Side-chain substitutions in a minibinder against an Alteromonadales phosphoesterase

The target was this phosphoesterase sequence from Alteromonadales: MKLLIASDIHGCAHATKQLLKHFVDGKFDYLVLLGDLLNHGPRNPLPLGYDPQTTAALLNQYADRIIAVRGNCDSEVDQALLAFPITADYNHLLLDGRRWFLSHGHLYSPDMMPALSDNDLFCYGHFHVPKIDLQPSHRIFNPGSITMPREGHPATFGCYADKTLKIIRLDDGEIIEQDALN

The starting minibinder was: MKEKEFKELKLVIDKIVKDELKLIKELYNGNVKFRYMLEDDGEYIKLIAENKDGKEIWQFDMSIEEAKERIKQ

The predicted pose of the binder on its target:
């Protein structure tokens, strides 16, 4: 199972095209989207290439291979544009002997986690900051934002393959960080 | 802010989100209200969509600074 993991697209069609090229070229099985897909988000600068309708059309080409959760900027209007469900406040994966708890990061966060076992992985977005921190009893992963990175980070997405998590730079596919999910 | 300047800023917003406004009107059979407002001590212009119960169902905002830059285009 090979997953591409992305978050906080905020309607940037240009970044979405780049992400989907990685999805196809890398022969990923599923695209996991951690919310804030189409709306630019309150107080954010408008991203270059902001085009929610085109972003939705691009993502819809892969609708049967997308697993998503609701971000704080995702509305009923956004759901009407998307051919896959985006309304779940959280989701679960059962993968390689481990539960993944998927949340955008606004309802659950590293500072306010749900009840998880020591082996579970908490995946989130919202903060636009990539992170891999796989400490015993506290395993967290944030792919960053493909559109609006913060704190001096580049635009990034995540990858899971061969029991390894990676943070990958959107523009050129460089691995910025990786760690084994054991 | 002058009324004429505010109207120009609204037009910037309208051009950016025209397809979303059309979609929202269709989804709600025209039972939606759109309102413009200034926020953060006049630093942002915001457009919201409200359903018939007054609930915000969609929003878009932009800093006045960015909106003014787009008027020049």
């Amino acid at each position: 199972m090979k997953l591409l993991i992305a978050s906080d697209i905020h309607g940037c069609a240009h970044a979405t095209k780049q992400l989907l090229k990685h999805f196809v070229d890398g022969k990923f099985d599923y695209l996991v989207l951690l919310g804030d897909l189409l709306n630019h988000g309150p107080r954010n600068p408008l991203p270059l290439g902001y085009d929610p309708q085109t972003t939705a059309a691009l993502l819809n080409q892969y609708a049967d291979r997308i697993i998503a959760v609701r971000g704080n900027c995702d509305s009923e209007v956004d759901q009407a544009l998307l051919a896959f469900p985006i309304t779940a406040d959280y989701n679960h994966l059962l993968l390689d002997g481990r539960r993944w708890f998927l949340s955008h990061g606004h309802l659950y966060s590293p500072d306010m986690m749900p009840a998880l076992s020591d082996n579970d992985l908490f995946c989130y977005g919202h903060f636009h900051v990539p992170k891999i921190d796989l400490q015993p009893s506290h395993r967290i992963f944030n792919p960053g934002s493909i559109t609006m990175p913060r704190e001096g980070h580049p635009a990034t997405f995540g990858c899971y393959a061969d029991k390894t998590l990676k943070i990958i730079r959107l523009d050129d596919g460089e691995i910025i960080e990786q760690d084994a999910l054991n | 802010m002058k009324e004429k300047e505010f109207k120009e800023l609204k037009l910037v917003i309208d051009k950016i989100v025209k397809d979303e406004l059309k979609l929202i009107k269709e989804l709600y059979n025209g039972n939606v209200k759109f309102r413009y407002m200034l926020e953060d001590d006049g630093e942002y212009i915001k457009l919201i969509a409200e359903n018939k119960d007054g609930k915000e169902i969609w929003q878009f905002d932009m800093s006045i600074e960015e909106a003014k830059e787009r008027i020049k285009q």

The site combined target loops, bearing Asn39, His40, Pro42, Arg43, Leu46 and Tyr50, with helical surfaces bearing Pro52, Gln53, Glu76, Val77, Ala80 and Leu81. The binder met it mainly through its first helix and third strand. All structures and binding outcomes here were computed, not measured. Each round altered the incumbent, the best binder so far.

Round 1 combined Ile57→Val and Asp61→Tyr in the third strand. Ile57 grazed the target's Ser75 and Val77, while Asp61 hydrogen-bonded to its His40 and formed a salt bridge with its Arg43. The predicted interaction lost strength. Val57 gained backbone hydrogen bonds, but Tyr61 lost the salt bridge, as did the binder's Glu39, suggesting a cost for leaving the arginine's charge less well compensated.

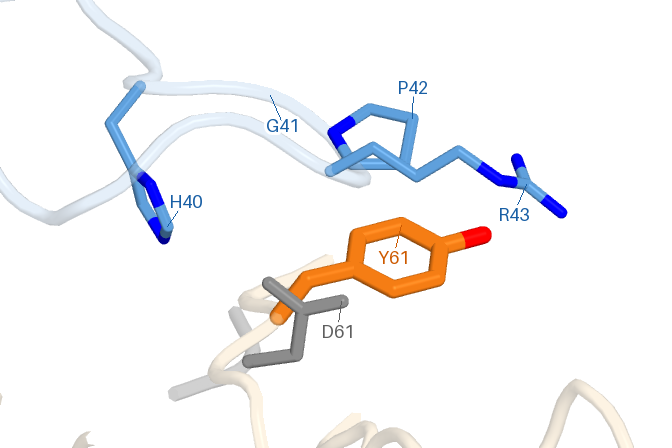
Asp61→Tyr beside target His40, Pro42 and Arg43, with the old side chain gray, the new one orange and target residues blue. Here and below, any dashes link polar atoms that lie close in one sampled model; a bond that most other predictions lack is treated as absent in the text.

Round 2 tried Leu27→Arg in the first helix, where leucine rested on the target's Val77 and Ala80. The computed verdict was strongly detrimental. No reliable bound arrangement emerged, probably because a long, charged side chain suited this nonpolar patch poorly.

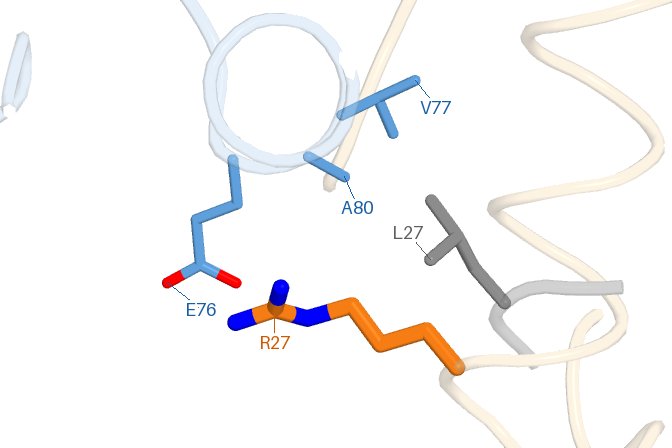
Leu27→Arg beside target Glu76, Val77 and Ala80.

Round 3 paired Ile57→Leu with Glu66→Leu. Ile57 made only glancing contact, and Glu66, in the second helix, hydrogen-bonded to the backbone of the target's Leu46. The pair produced much weaker predicted binding. The complex could not be modelled confidently. Leucine's side chain cannot make that hydrogen bond, though either substitution could have been responsible.

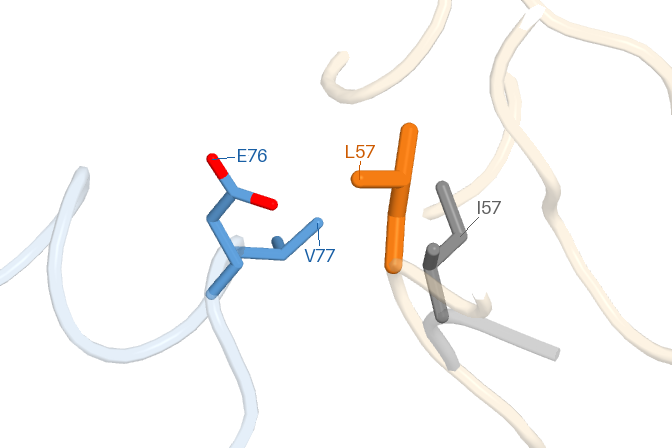
Ile57→Leu beside target Glu76 and Val77.

Round 4 made Glu20→Asn and Leu23→Asn, at first-helix positions touching the target's Pro52 and Leu81, respectively. The modelled complex weakened sharply. Its arrangement became uncertain, perhaps because asparagine offers little nonpolar surface and is a poor helix former.

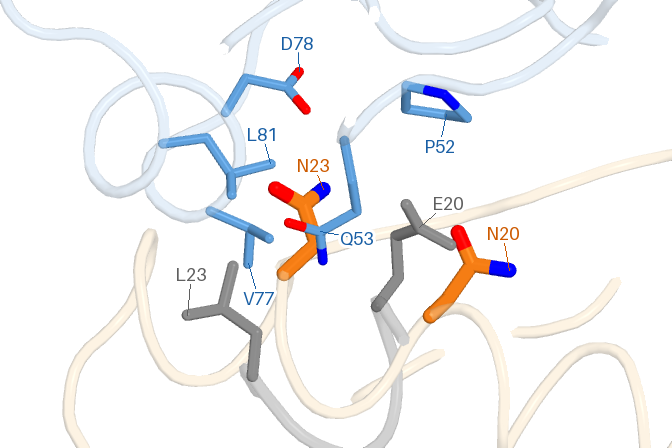
Glu20→Asn and Leu23→Asn on the incumbent's pose, near target Pro52, Val77 and Leu81.

Round 5 combined Asp19→Lys with Ile57→Val. Asp19, in the first helix, lay against the target's Gln53 and hydrogen-bonded to it through the backbone, while Ile57 was peripheral. The variant was predicted to come out ahead and became the incumbent, carrying both substitutions forward. Lys19 kept the backbone bond, Val57 remained peripheral, and two salt bridges to the target's Arg43 disappeared, so the contacts did not explain the gain.

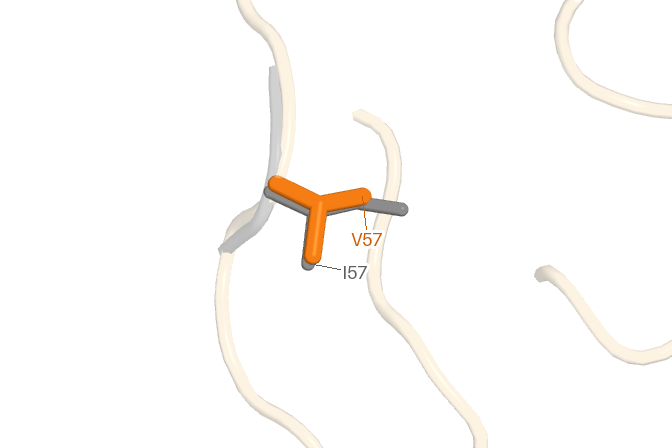
Ile57→Val, with no target residue close enough to draw.

Round 6 introduced Tyr44→Asn and Asp61→Lys. Tyr44, in the second strand, lay against the target's Arg43, and Asp61 hydrogen-bonded to its His40 and Arg43 backbone. The binder's predicted hold was far weaker. No dependable placement was found. Losing an aromatic ring and adding positive charge beside an arginine were both plausible causes.

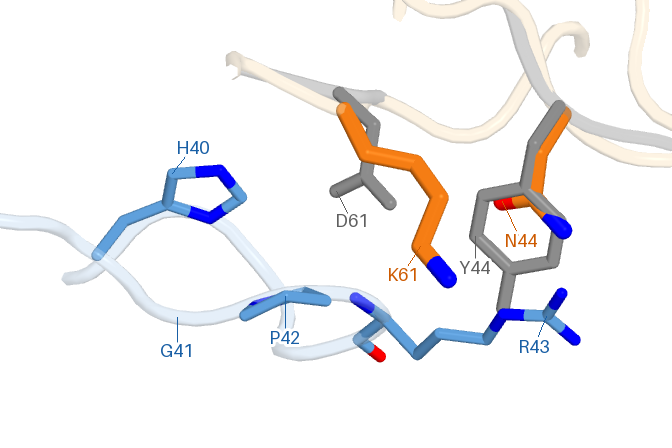
Tyr44→Asn and Asp61→Lys on the incumbent's pose, near target His40, Pro42 and Arg43.

Round 7 tried Lys19→Ile and Tyr44→Leu, replacing residues that contacted the target's Gln53 and Arg43, respectively. The predicted interaction lost a great deal of strength. The binder had no convincing position. Leucine lacks a flat ring to lay against arginine, but the removal of lysine's charge may also have mattered.

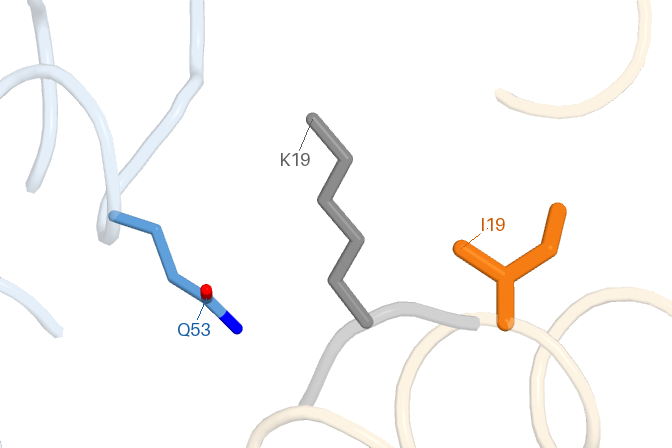
Lys19→Ile on the incumbent's pose, beside target Gln53.

Round 8 paired Leu23→Tyr with Ile64→Val. Leu23 touched the target's Leu81, while Ile64, in the second helix, had no steady target contact. The computed effect was severely detrimental. With no trustworthy model of the complex, contacts could not explain it or separate the two substitutions.

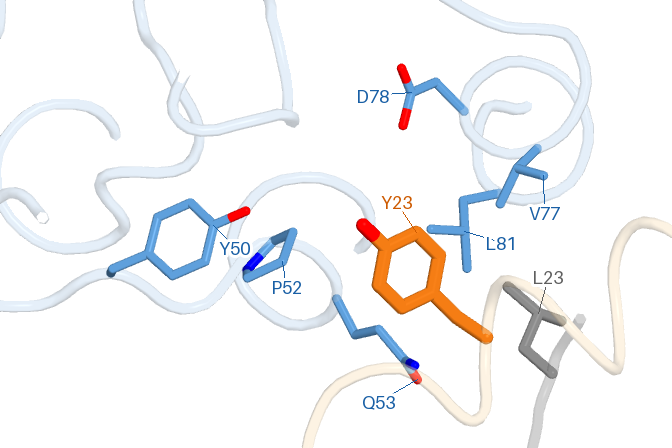
Leu23→Tyr on the incumbent's pose, near target Gln53, Val77 and Leu81.

Round 9 tested Tyr44→Phe alone, removing only the hydroxyl from the ring against the target's Arg43. This produced much weaker predicted binding. Phe44 still touched the arginine, though the binder's Asp61 lost a hydrogen bond to the target's His40. The hydroxyl apparently mattered, but these small contact changes hardly accounted for the size of the loss.

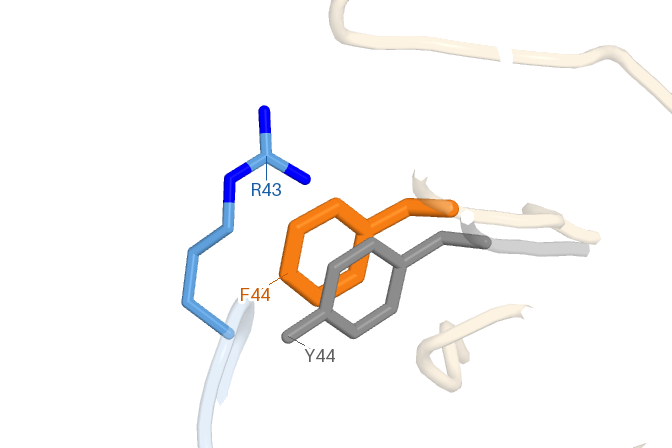
Tyr44→Phe beside target Arg43.

Round 10 combined Leu27→Asp and Asp61→Tyr. Leu27 rested on the target's Ala80, and Asp61 bonded to its His40–Arg43 loop. The modelled complex weakened greatly. No reliable arrangement remained. A charge on the nonpolar patch may have hurt, as in round 2, though Tyr61 could have shared the blame.

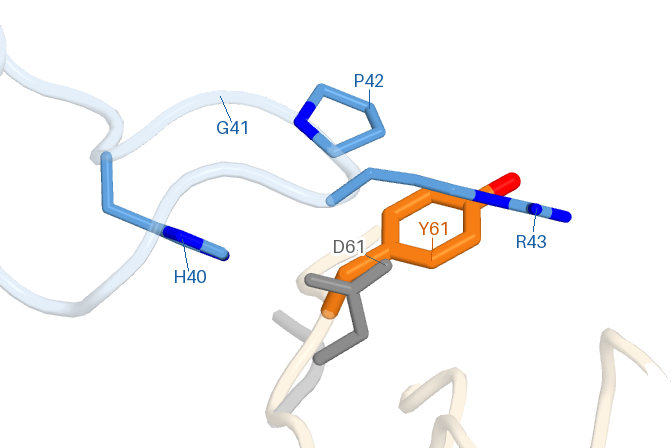
Asp61→Tyr on the incumbent's pose, near target His40, Pro42 and Arg43.

Round 11 made Val17→Asn in the first helix and Ile64→Val in the second, where neither old residue steadily touched the target. The variant came out ahead in the prediction, and both substitutions entered the incumbent. Neither new residue made steady contact, but the binder's Glu39 and Asp61 regained their salt bridges to the target's Arg43, while Asp61 lost a hydrogen bond to its His40. The benefit was presumably indirect, perhaps through the binder's own packing.

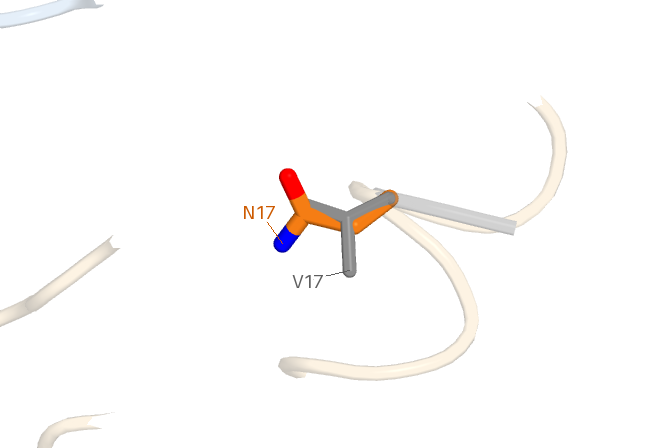
Val17→Asn, with no target residue near enough to show.

Round 12 isolated Asp61→Tyr, replacing an aspartate bonded to both the side chain and backbone of the target's Arg43. The predicted hold was weaker. Tyr61 kept its backbone bond to the target's His40 and its contact with Pro42, but lost both arginine interactions. The binder's Glu39 and Gln59 also lost contacts, suggesting that the small acid helped organize this whole polar cluster.

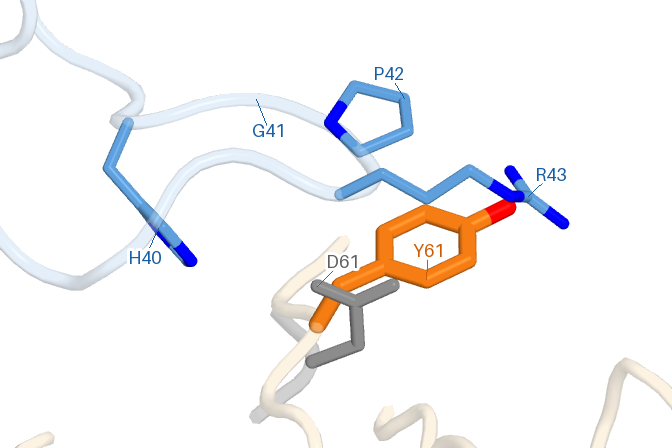
Asp61→Tyr next to target His40, Gly41, Pro42 and Arg43.

Round 13 combined Lys19→Asp and Asp61→Tyr, at positions bonded to the target's Gln53 and Arg43, respectively. The predicted interaction lost much of its strength. Asp19 kept the backbone bond, and the other contacts changed as in round 12. The larger loss therefore pointed to position 19, where an acid may have been repelled by the target's nearby Asp51.

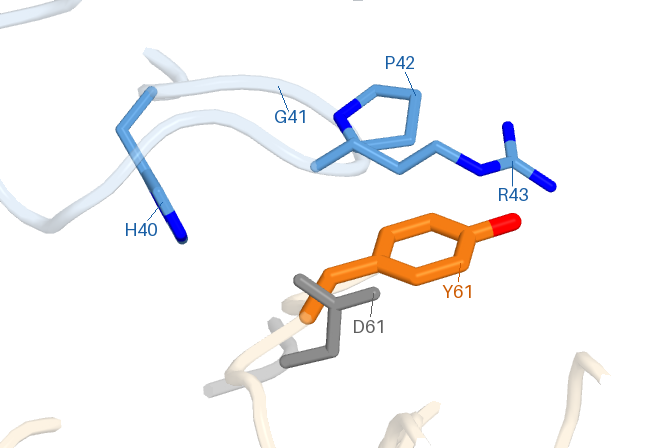
Asp61→Tyr against the target loop from His40 to Arg43.

Round 14 tried Leu23→Phe, where leucine touched only the target's Leu81. The computed verdict was beneficial, and Phe23 joined the incumbent. Its ring reached the target's Val77 and Ala80 as well as Leu81, probably covering the hydrophobic patch more completely.

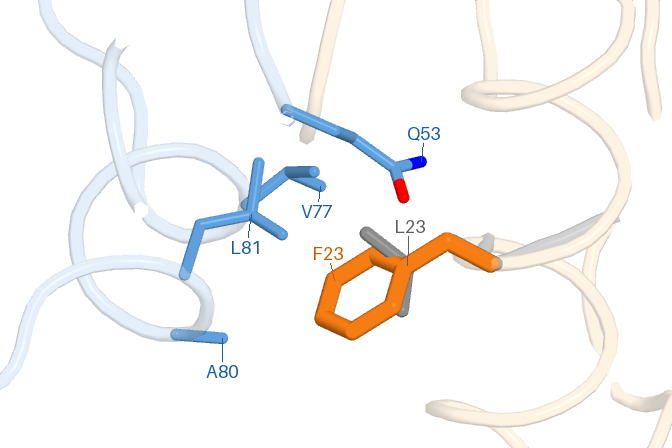
Leu23→Phe beside target Gln53, Val77, Ala80 and Leu81.

Round 15 paired Phe23→Tyr, on that patch, with Tyr44→Phe, against the target's Arg43. Together they produced weaker predicted binding. Both rings kept their contacts, and Tyr23 added a hydrogen bond to the backbone of the target's Ala80, while the binder's Leu27 lost contact with the target's Val77. Given round 9, Phe44 was a likely contributor, leaving the effect of Tyr23 unresolved.

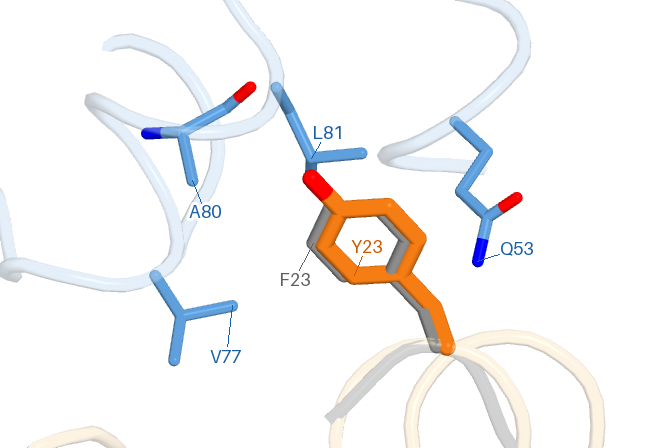
Phe23→Tyr beside target Gln53, Val77, Ala80 and Leu81.

Round 16 tested Val57→Ile, where valine now lay against the target's Glu76 and Val77. The modelled complex stayed about as strong, and the incumbent kept valine. Ile57 touched only Glu76, and the binder's Leu27 also lost contact with Val77. This tolerance hinted that Lys19 had supplied the gain in round 5, although the surrounding sequence had since changed.

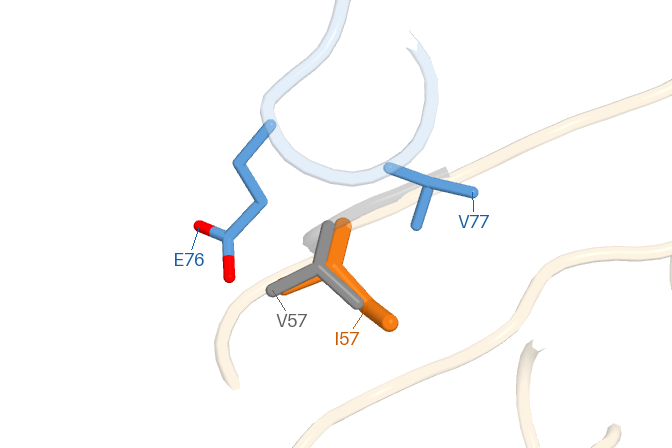
Val57→Ile beside target Glu76 and Val77.

Round 17 combined Glu20→Phe and Leu27→Ala. Glu20 touched the target's Pro52, and Leu27 covered its Val77 and Ala80. The variant was predicted to fall far behind. Phe20 spread across the target's Pro52, Gln53, Val77 and Leu81, but Ala27 made no steady contact, and the binder's Lys19 lost its Gln53 bond and a salt bridge to the target's Asp51. The ring may have displaced the helix, or alanine may have left the patch uncovered.

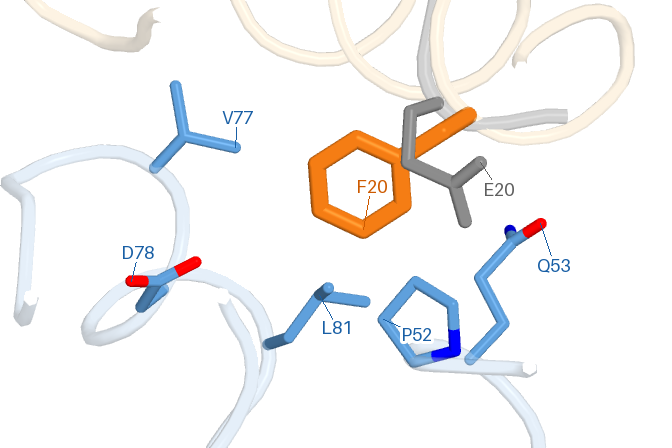
Glu20→Phe near target Pro52, Gln53, Val77 and Leu81.

The best design was the incumbent from round 14, carrying Val17→Asn, Asp19→Lys, Leu23→Phe, Ile57→Val and Ile64→Val. It had a confidently modelled interface and was predicted to bind far better than the start.

Its sequence was: MKEKEFKELKLVIDKINKKELKFIKELYNGNVKFRYMLEDDGEYIKLIAENKDGKEVWQFDMSVEEAKERIKQ

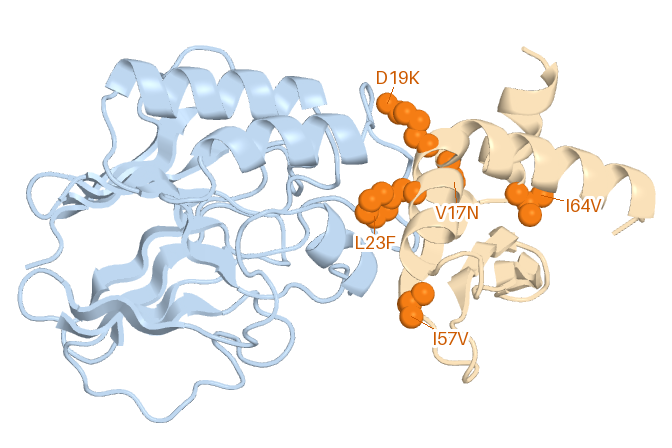
The final complex, with the target pale blue, the binder pale orange and the substituted side chains as orange spheres.

The predictions favored hydrophobic cover for the target's Val77, Ala80 and Leu81, supplied by the binder's Phe23 and Leu27. Around the target's Arg43, they favored Tyr44 with its hydroxyl and Asp61, accompanied by the binder's Glu39 and Asp40. Lysine was preferred to aspartate at binder position 19, near the target's Asp51, while position 57 accepted valine or isoleucine. The binder's Ile16, Phe60 and Met62 covered the target's Leu46, and its Gln59 bonded to the target's Asn39, but these positions were never varied.

The predictions argued against a charge at binder position 27, tyrosine at 61 and phenylalanine at 44. Asparagine at 20 and 23, alanine at 27, lysine at 61 and leucine at 66 also warranted caution, though each appeared only alongside another substitution.